# Tuning a minibinder against the trans-enoyl reductase FMN2

The target is FMN2, a trans-enoyl reductase from the fungus Fusarium mangiferae. The binding site is a largely helical patch bordered by loops.

Target sequence: MKAMVSNASGGYCLNSAMPQPSPMPGMMLVRVEAVALNPYDTKVIEYGIITPEPYVGGCDFAGVVVAAGPGVTRFQPGDPVLSMHTRGGFAEYALAFEDMSCHIPKGMSYNEACSLGLGIGISGLALFQQPGLNLPLQHGQDLSDMTGNGRSNGYTNGHTNGHTNGHSKGEEEQKDPVIVLVAGGASASGTMATQLLKLAGYNPIVTCSPANNSLCESFGASACFDYNSTTCGADIRLHTDNSLAYVVDCVTNVATMTMCYEAIGTQGGTYIALDATANTVKYTRRDVRADWVMANTLLGEPCKLDGVYGRSSAPEHREFASHFFRLAERWLAEGKIRNHPLEIRTGGLESVDAGLQDLRDGVIRGKKLVVPLHVGA

Starting binder, 63 residues: DIFDLEDFNLDEGISREEFKKLFKKYLEKQGEEFDEEEFNFETKSDKDIQLILRLMIRNAKLK

A model of the two together, with the target as the first chain:
């Protein structure tokens, strides 16, 4: 089969003679229809040890199930699927884990769907699991009911209460949802984190450039702060009445981390990044727990990456992923998760390397790159 | 409360060596050990150093 394989120069080259993989227990073979391009796809080569051997890249893909491995029960051949993995997506056929996959909802294209898997996984881990923010995750039922200030009896099953319109007035004191700062709210990870927080009953606020305020608000941000402002952290601290305790940083640099540290209230809190953080900033506040997460740990196996990217086995992350992707599948089927704005690159698999170079060069603004595998119809 | 950092004028700039000395003092006042290898000061930009220093000064004022 055709696949894009890592090379020694840190890019990818087409190999037209790669063997087609076979589905192992708990996996499916997927005929790939579209792949998304993520900064991870270049960083994983730069981090060094995923490959002593060349590997097929790509962690974010969508397609059609063509074979189900032993033990797969949620999917069958012919099903449209979106998935995350740590590799293999830049190919005509990819392996997908059943428990890190969702059915593509009716009306969603493969181009839209392939952009979602990694964002769901990494944002879920950063928000709702250790060592992330570990926020309580309430499934659809929230207890709230409803409605107005009255109780609603239409939900006697008690299992899923989809109503999030509990703006009862006046009779019950409603506690405001917990505020969570999403730094880099206009990034693909940022718009996903914003949506997941809103769906889980939290109050996301973001940083972004002012040109992206409407975008971030459309994904559920209740307030936007300009990260170019020298008072950004102080403005957030004022807005949150010195009580901000939870931050997810989708940018991960010294400027953003110092701003986040300024924004967290004097009681302290938790700062979680999606990449390795600066120790100099980390030690400026003892009352802040700083950590970072990576999607690789969702596989539940040891991460054999270089240096700080090495991780021991995390079977609890695999259990989390299996539950969270099922919850995300339900939200997708309900039309509650939207994709980040896309830029579609034509040219099939061979266009992957140029697209990744554009990501490295910083020329892509506010869009997630997607490559459909079928050129021209 | 006043700490040594409160007397520092951010507009005057700071050398990496001066910053290392201030950062070491800052950590020691908080009971932390200073391990120079852990912090990699030589790879930080002048802008990054100024951002970290401003944060340290602000945190010192909050105590």

On the target, the site includes Val254, Ala255, Thr258 and Tyr261, the charged Arg237 and Glu262, and a stretch from Asn279 to Arg286. The binder meets it with two helices and the loop between them. All structures and binding effects described here are computed, and none has been measured. Each trial is compared with the current lead, initially the starting binder.

## Trial 1: E42D

E42D is predicted to leave binding about the same. Neither glutamate nor aspartate at this binder loop position keeps steady contact with the target. Elsewhere, binder Arg58 trades a hydrogen bond to the backbone of target Glu262 for a salt bridge with that residue. The starting binder remains the lead.

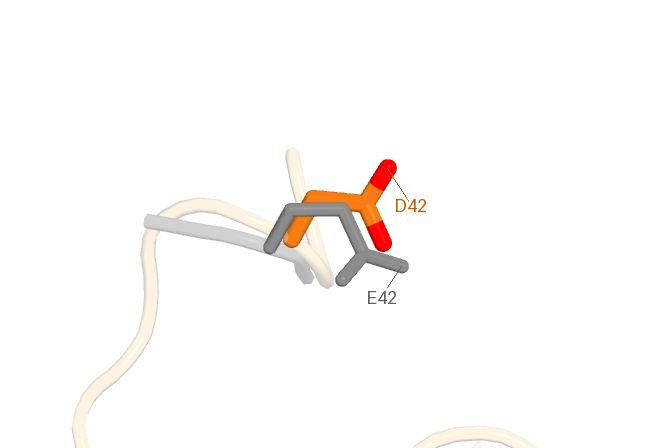
E42D, with no target residue near enough to draw; close-ups show the old side chain in gray, the new in orange and target residues in blue. Only one of the repeated predictions is pictured each time, with dashes for its possible hydrogen bonds; the discussion ignores those that don't recur across predictions.

## Trial 2: F39E/K44Q/R58G

With F39E/K44Q/R58G, predicted binding hardly moves. In the binder's loop, Phe39 lies against target Asn279, Thr280 and Tyr283, whereas Glu39 reaches only Asn279. Gln44 adds a hydrogen bond to target Thr280, and Gly58 in helix 2 gives up target Glu262 but removes a positive charge near target Arg237. Gains and losses may cancel, and the changes are dropped.

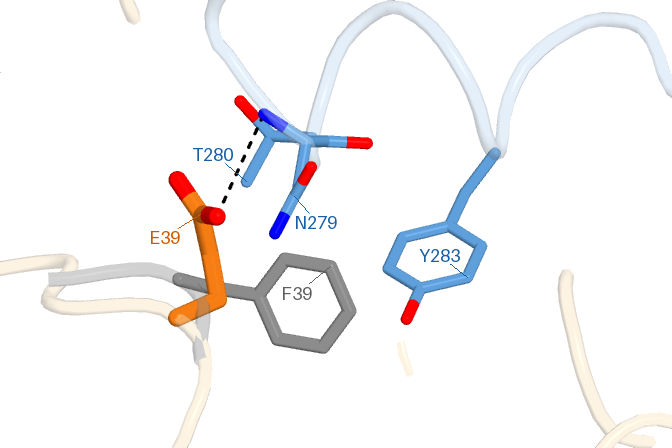
F39E beside target Asn279, Thr280 and Tyr283.

## Trial 3: E38D

The E38D variant is predicted to bind more tightly. Binder Glu38, in the loop, touches target Asn279 and hydrogen-bonds to Tyr283. The shorter Asp38 instead makes a backbone hydrogen bond to Asn279, while binder Phe41 gains contact with target Thr280 and binder Glu32 with target Arg286. Shortening the side chain may let the loop settle better. This becomes the current lead.

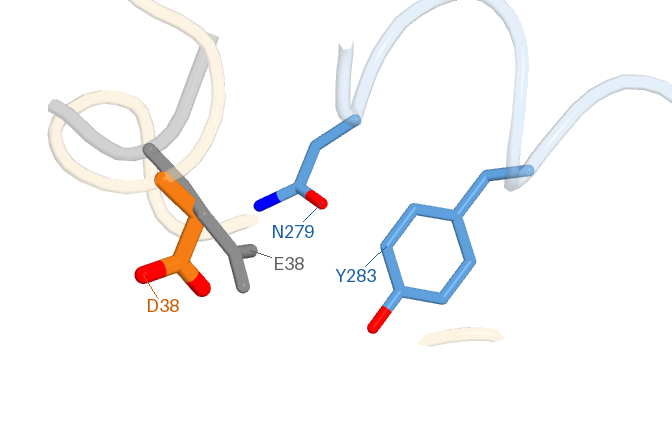
E38D with target Asn279 and Tyr283.

## Trial 4: N59D

N59D is predicted to bind more weakly. Asn59, in binder helix 2, hydrogen-bonds to the backbone of target Thr284 and rests against Arg285. Asp59 only touches Thr284, and binder Tyr26 shifts its hydrogen bond from that residue's backbone to target Tyr283's. Thr284 ends a helix, where exposed carbonyl oxygens could make a negative charge unwelcome. Asn59 stays.

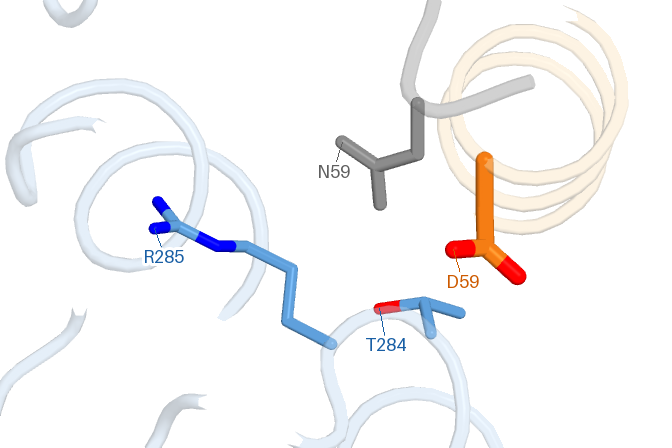
N59D next to target Thr284 and Arg285.

## Trial 5: I52L/N59L

I52L/N59L makes little difference to predicted binding. Both changes are in binder helix 2. Leu52 keeps target Val281 but exchanges Val254 for Thr280. Leu59 loses asparagine's hydrogen bond while fitting against target Thr284 and Arg285, so that bond appears dispensable. The pair is not carried forward.

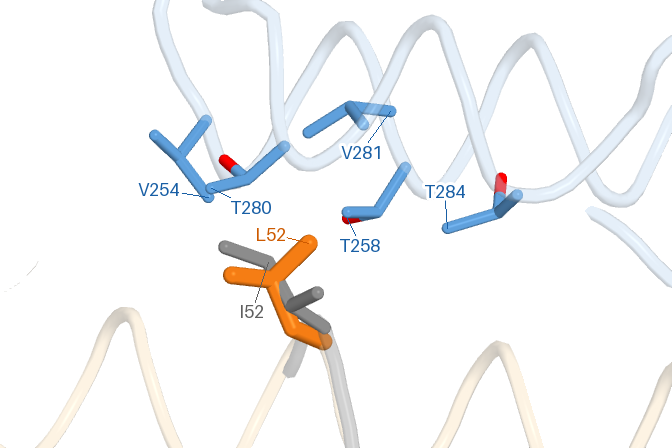
I52L among target Val254, Thr280 and Val281.

## Trial 6: F39W/K44Y/D48L

For F39W/K44Y/D48L, the prediction is much weaker binding. Tyr44 in the binder's loop adds target Val254 and a hydrogen bond to Thr280, and Leu48 in helix 2 extends from Val254 to Ala255 and Thr258. But the binder shifts position: Trp39 only grazes Thr280, and binder Tyr26 loses its hold on target Thr284. The added bulk may keep the binder from seating as before. The lead is unchanged.

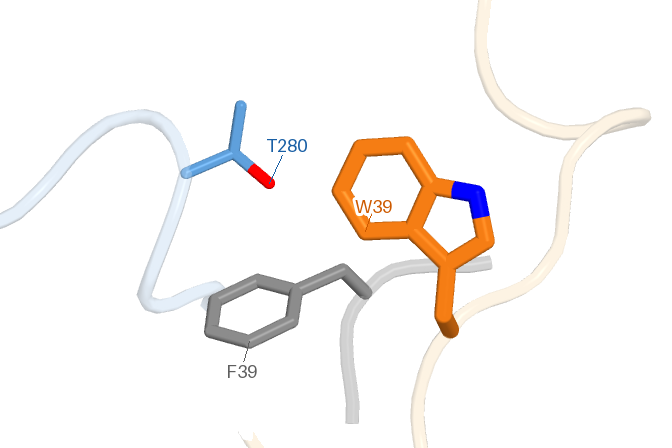
F39W near target Thr280, with the old binder overlaid on the new pose.

## Trial 7: F3L/F23T/L51V

F3L/F23T/L51V is predicted to bind far more weakly, and the binder can no longer be placed reliably. In the lead, binder Phe3 has no steady target contact, Phe23 in helix 1 touches target Thr280, and Leu51 in helix 2 touches target Ala255. Threonine and valine are smaller and less suited to helices, so both packing and fold could suffer. None of the changes is kept.

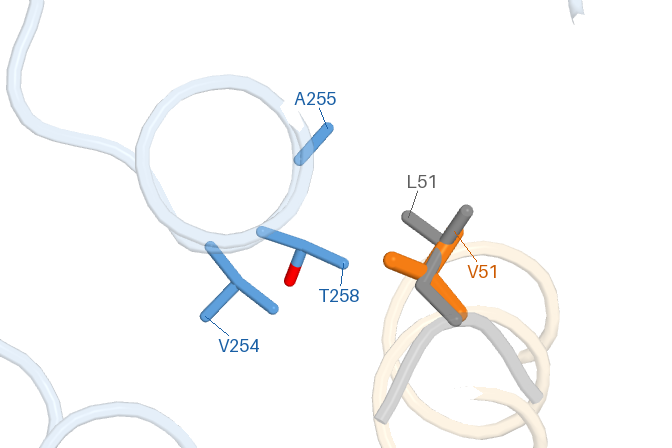
L51V with target Val254, Ala255 and Thr258.

## Trial 8: I52T/L55S

Predicted binding weakens sharply with I52T/L55S, leaving no dependable model of the complex. In the lead's helix 2, Ile52 covers target Val254 and Val281, while Leu55 sits among target Thr258, Tyr261 and Thr284. Small hydroxyl-bearing side chains probably leave this fairly nonpolar surface poorly covered. The pair is discarded.

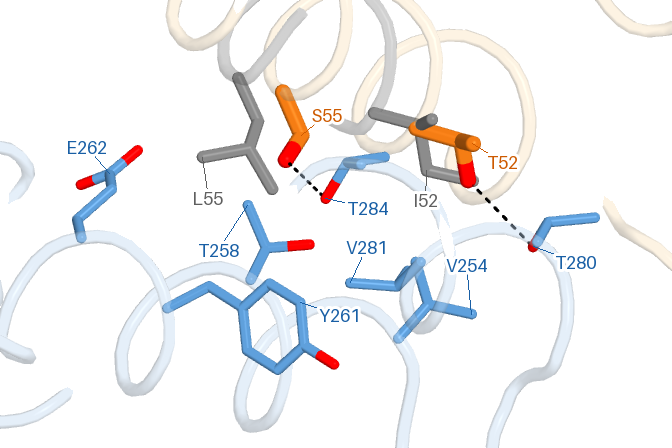
I52T and L55S facing target Val254, Thr258, Tyr261, Val281 and Thr284.

## Trial 9: Y26I/Q30N

The Y26I/Q30N variant is expected to bind much more weakly, with its position on the target uncertain. In the lead's helix 1, Tyr26 leans on target Thr284 and hydrogen-bonds to its backbone, and Gln30 meets target Arg286. Isoleucine lacks tyrosine's hydroxyl and asparagine has less reach than glutamine, so either could loosen this edge. The lead stands.

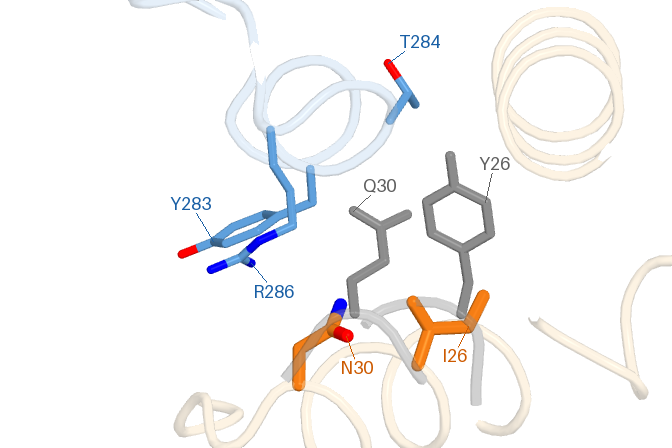
Y26I and Q30N near target Tyr283, Thr284 and Arg286.

## Trial 10: F39L/L55P

F39L/L55P gives far weaker predicted binding, and no trustworthy arrangement emerges. The binder loses the loop's ring against target Asn279, Thr280 and Tyr283, along with the leucine beside target Tyr261. Proline is the likelier cause, since it disrupts a helix's backbone hydrogen bonds and position 39 tolerated glutamate in trial 2. Neither change is adopted.

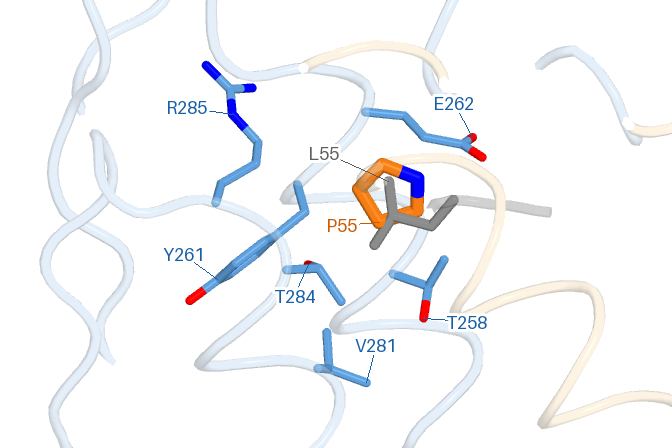
L55P beside target Thr258, Tyr261 and Thr284.

## Trial 11: F23N/Y26Q

F23N/Y26Q is predicted to bind more weakly. With these helix 1 rings gone from the binder, Asn23 just brushes target Thr280, and Gln26 scarcely reaches target Tyr283 and Thr284, losing tyrosine's hydrogen bond. Binder Glu32 also loses its salt bridge to target Arg286. The amides seem too small to fill the rings' space, and the lead keeps both aromatics.

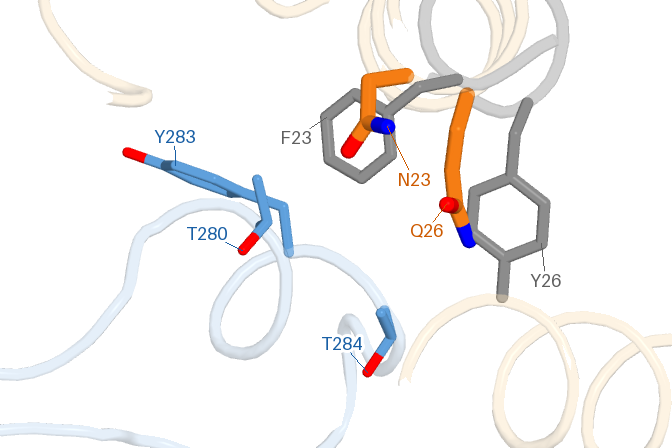
F23N and Y26Q opposite target Thr280, Tyr283 and Thr284.

## Trial 12: F8V/R58Y

With F8V/R58Y, the binder is predicted to bind more tightly. Loop position 8 has no steady target contact before or after. In helix 2, Arg58 holds its positive charge near target Arg237, whereas Tyr58 hydrogen-bonds to that arginine and lies against both it and target Glu262. Turning repulsion into attraction is a plausible explanation, though F8V is not tested separately. Both changes join the lead.

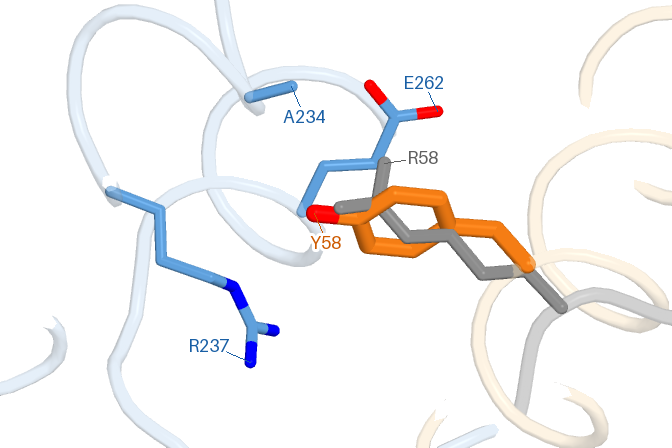
R58Y with target Ala234, Arg237 and Glu262.

## Trial 13: S15T/N59L/K63R

S15T/N59L/K63R is predicted to tighten binding. Binder loop position 15 stays clear of the target, and terminal Arg63 gives up lysine's salt bridge with target Asp287. Leu59 again trades a hydrogen bond for packing against target Thr284 and Arg285. Meanwhile, binder Lys44 gains a hydrogen bond to target Thr280, and binder Tyr58 gains contact with target Ala234. No single change can be credited, and all three are carried forward.

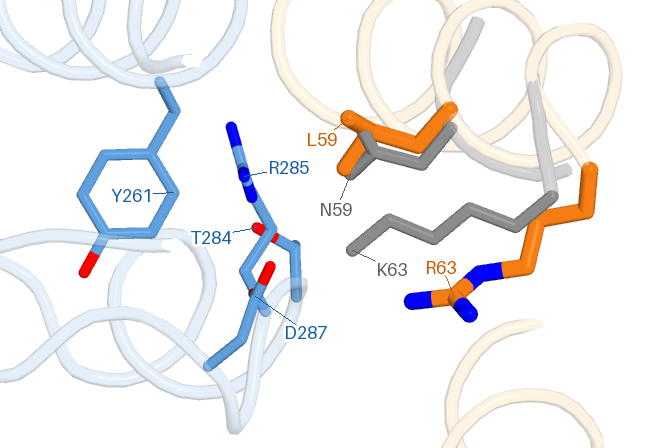
N59L and K63R near target Thr284, Arg285 and Asp287.

## Trial 14: K21G/F23T/D35N

The K21G/F23T/D35N variant is predicted to bind more weakly. Binder positions 21 and 35 have no steady target contact either way, but Thr23 loses phenylalanine's contact with target Thr280. Binder Leu27 also parts from target Tyr283, and binder Asp38 and Phe39 from target Asn279. Losing the ring may unsettle this side, as may a flexible glycine in helix 1. The current lead holds.

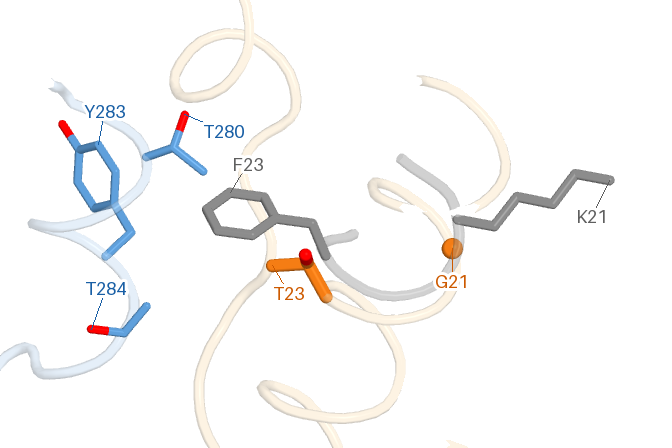
F23T and K21G with target Thr280, Tyr283 and Thr284.

## Trial 15: I52L

On its own, I52L weakens predicted binding. As in trial 5, this helix 2 residue leaves target Val254 for Thr280 while keeping Val281, and here binder Lys44 loses its hydrogen bond to Thr280. Isoleucine's branching seems better suited to spanning the valines. N59L may have masked this cost earlier, although the lead was different then. Ile52 stays.

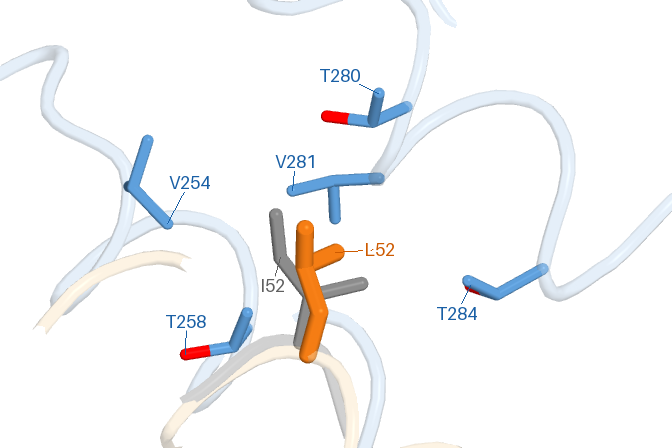
I52L amid target Val254, Thr280 and Val281.

## Trial 16: L62E

L62E is predicted to bind about as tightly as the lead. Leu62, late in binder helix 2, only skims target Arg237, while Glu62 forms a salt bridge with it. Binder Tyr58 regains packing against Arg237 but loses target Ala234. A charge pair at the rim may barely repay the water it displaces, and the change is not kept.

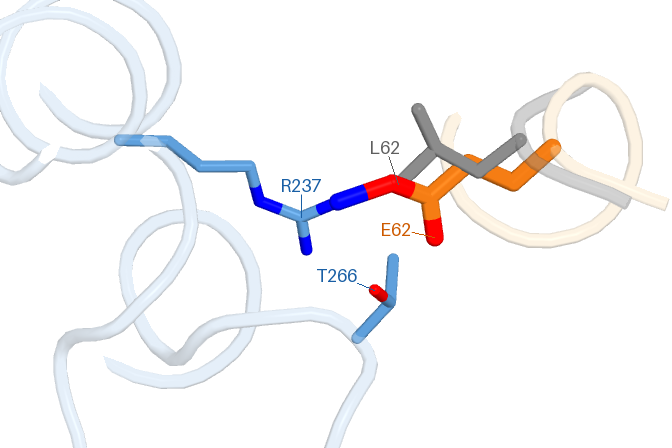
L62E near target Arg237 and Thr266.

## The final design

The best design overall comes from trial 13 and carries F8V/S15T/E38D/R58Y/N59L/K63R. It is predicted to bind far more tightly than the starting binder, with a confidently modelled interface.

Final sequence: DIFDLEDVNLDEGITREEFKKLFKKYLEKQGEEFDEEDFNFETKSDKDIQLILRLMIYLAKLR

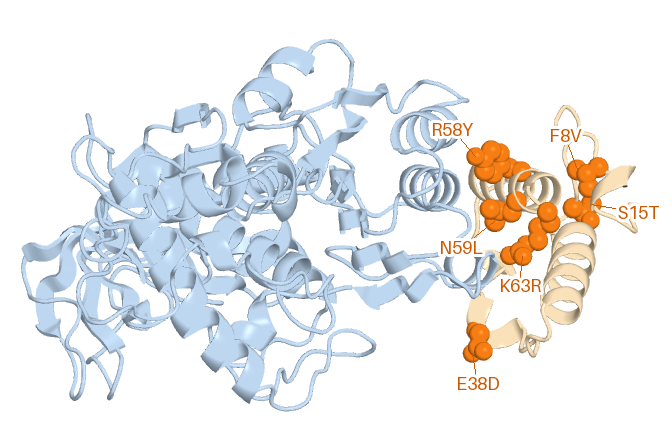
The whole final complex, with the target pale blue, the binder pale orange and side chains that differ from the start as orange spheres.

## What this target wants from a binder

The predictions favor a nonpolar face on binder helix 2: Leu51 against target Val254 and Ala255, Ile52 spanning Val254 and Val281, and Leu55 among Thr258, Tyr261 and Thr284. Further along, they favor a tyrosine at binder position 58 that hydrogen-bonds to target Arg237 and the Glu262 backbone. Leucine suits position 59, beside target Thr284 and Arg285.

On helix 1, they favor aromatics, with binder Phe23 against target Thr280 and binder Tyr26 bonded to the backbone of target Thr284. In the binder's loop, the short Asp38 is preferred to glutamate beside target Asn279, while Phe39 and Lys44 appear more replaceable.

The predictions argue against small or polar replacements at binder positions 23, 26, 52 and 55, proline within helix 2, and added bulk at 39, 44 and 48 together, though these lessons come from combined changes. Single changes also disfavor leucine at 52 and aspartate at 59. An extra salt bridge at the rim brings no clear predicted gain, so close-fitting, uncharged side chains at the center look like the priority.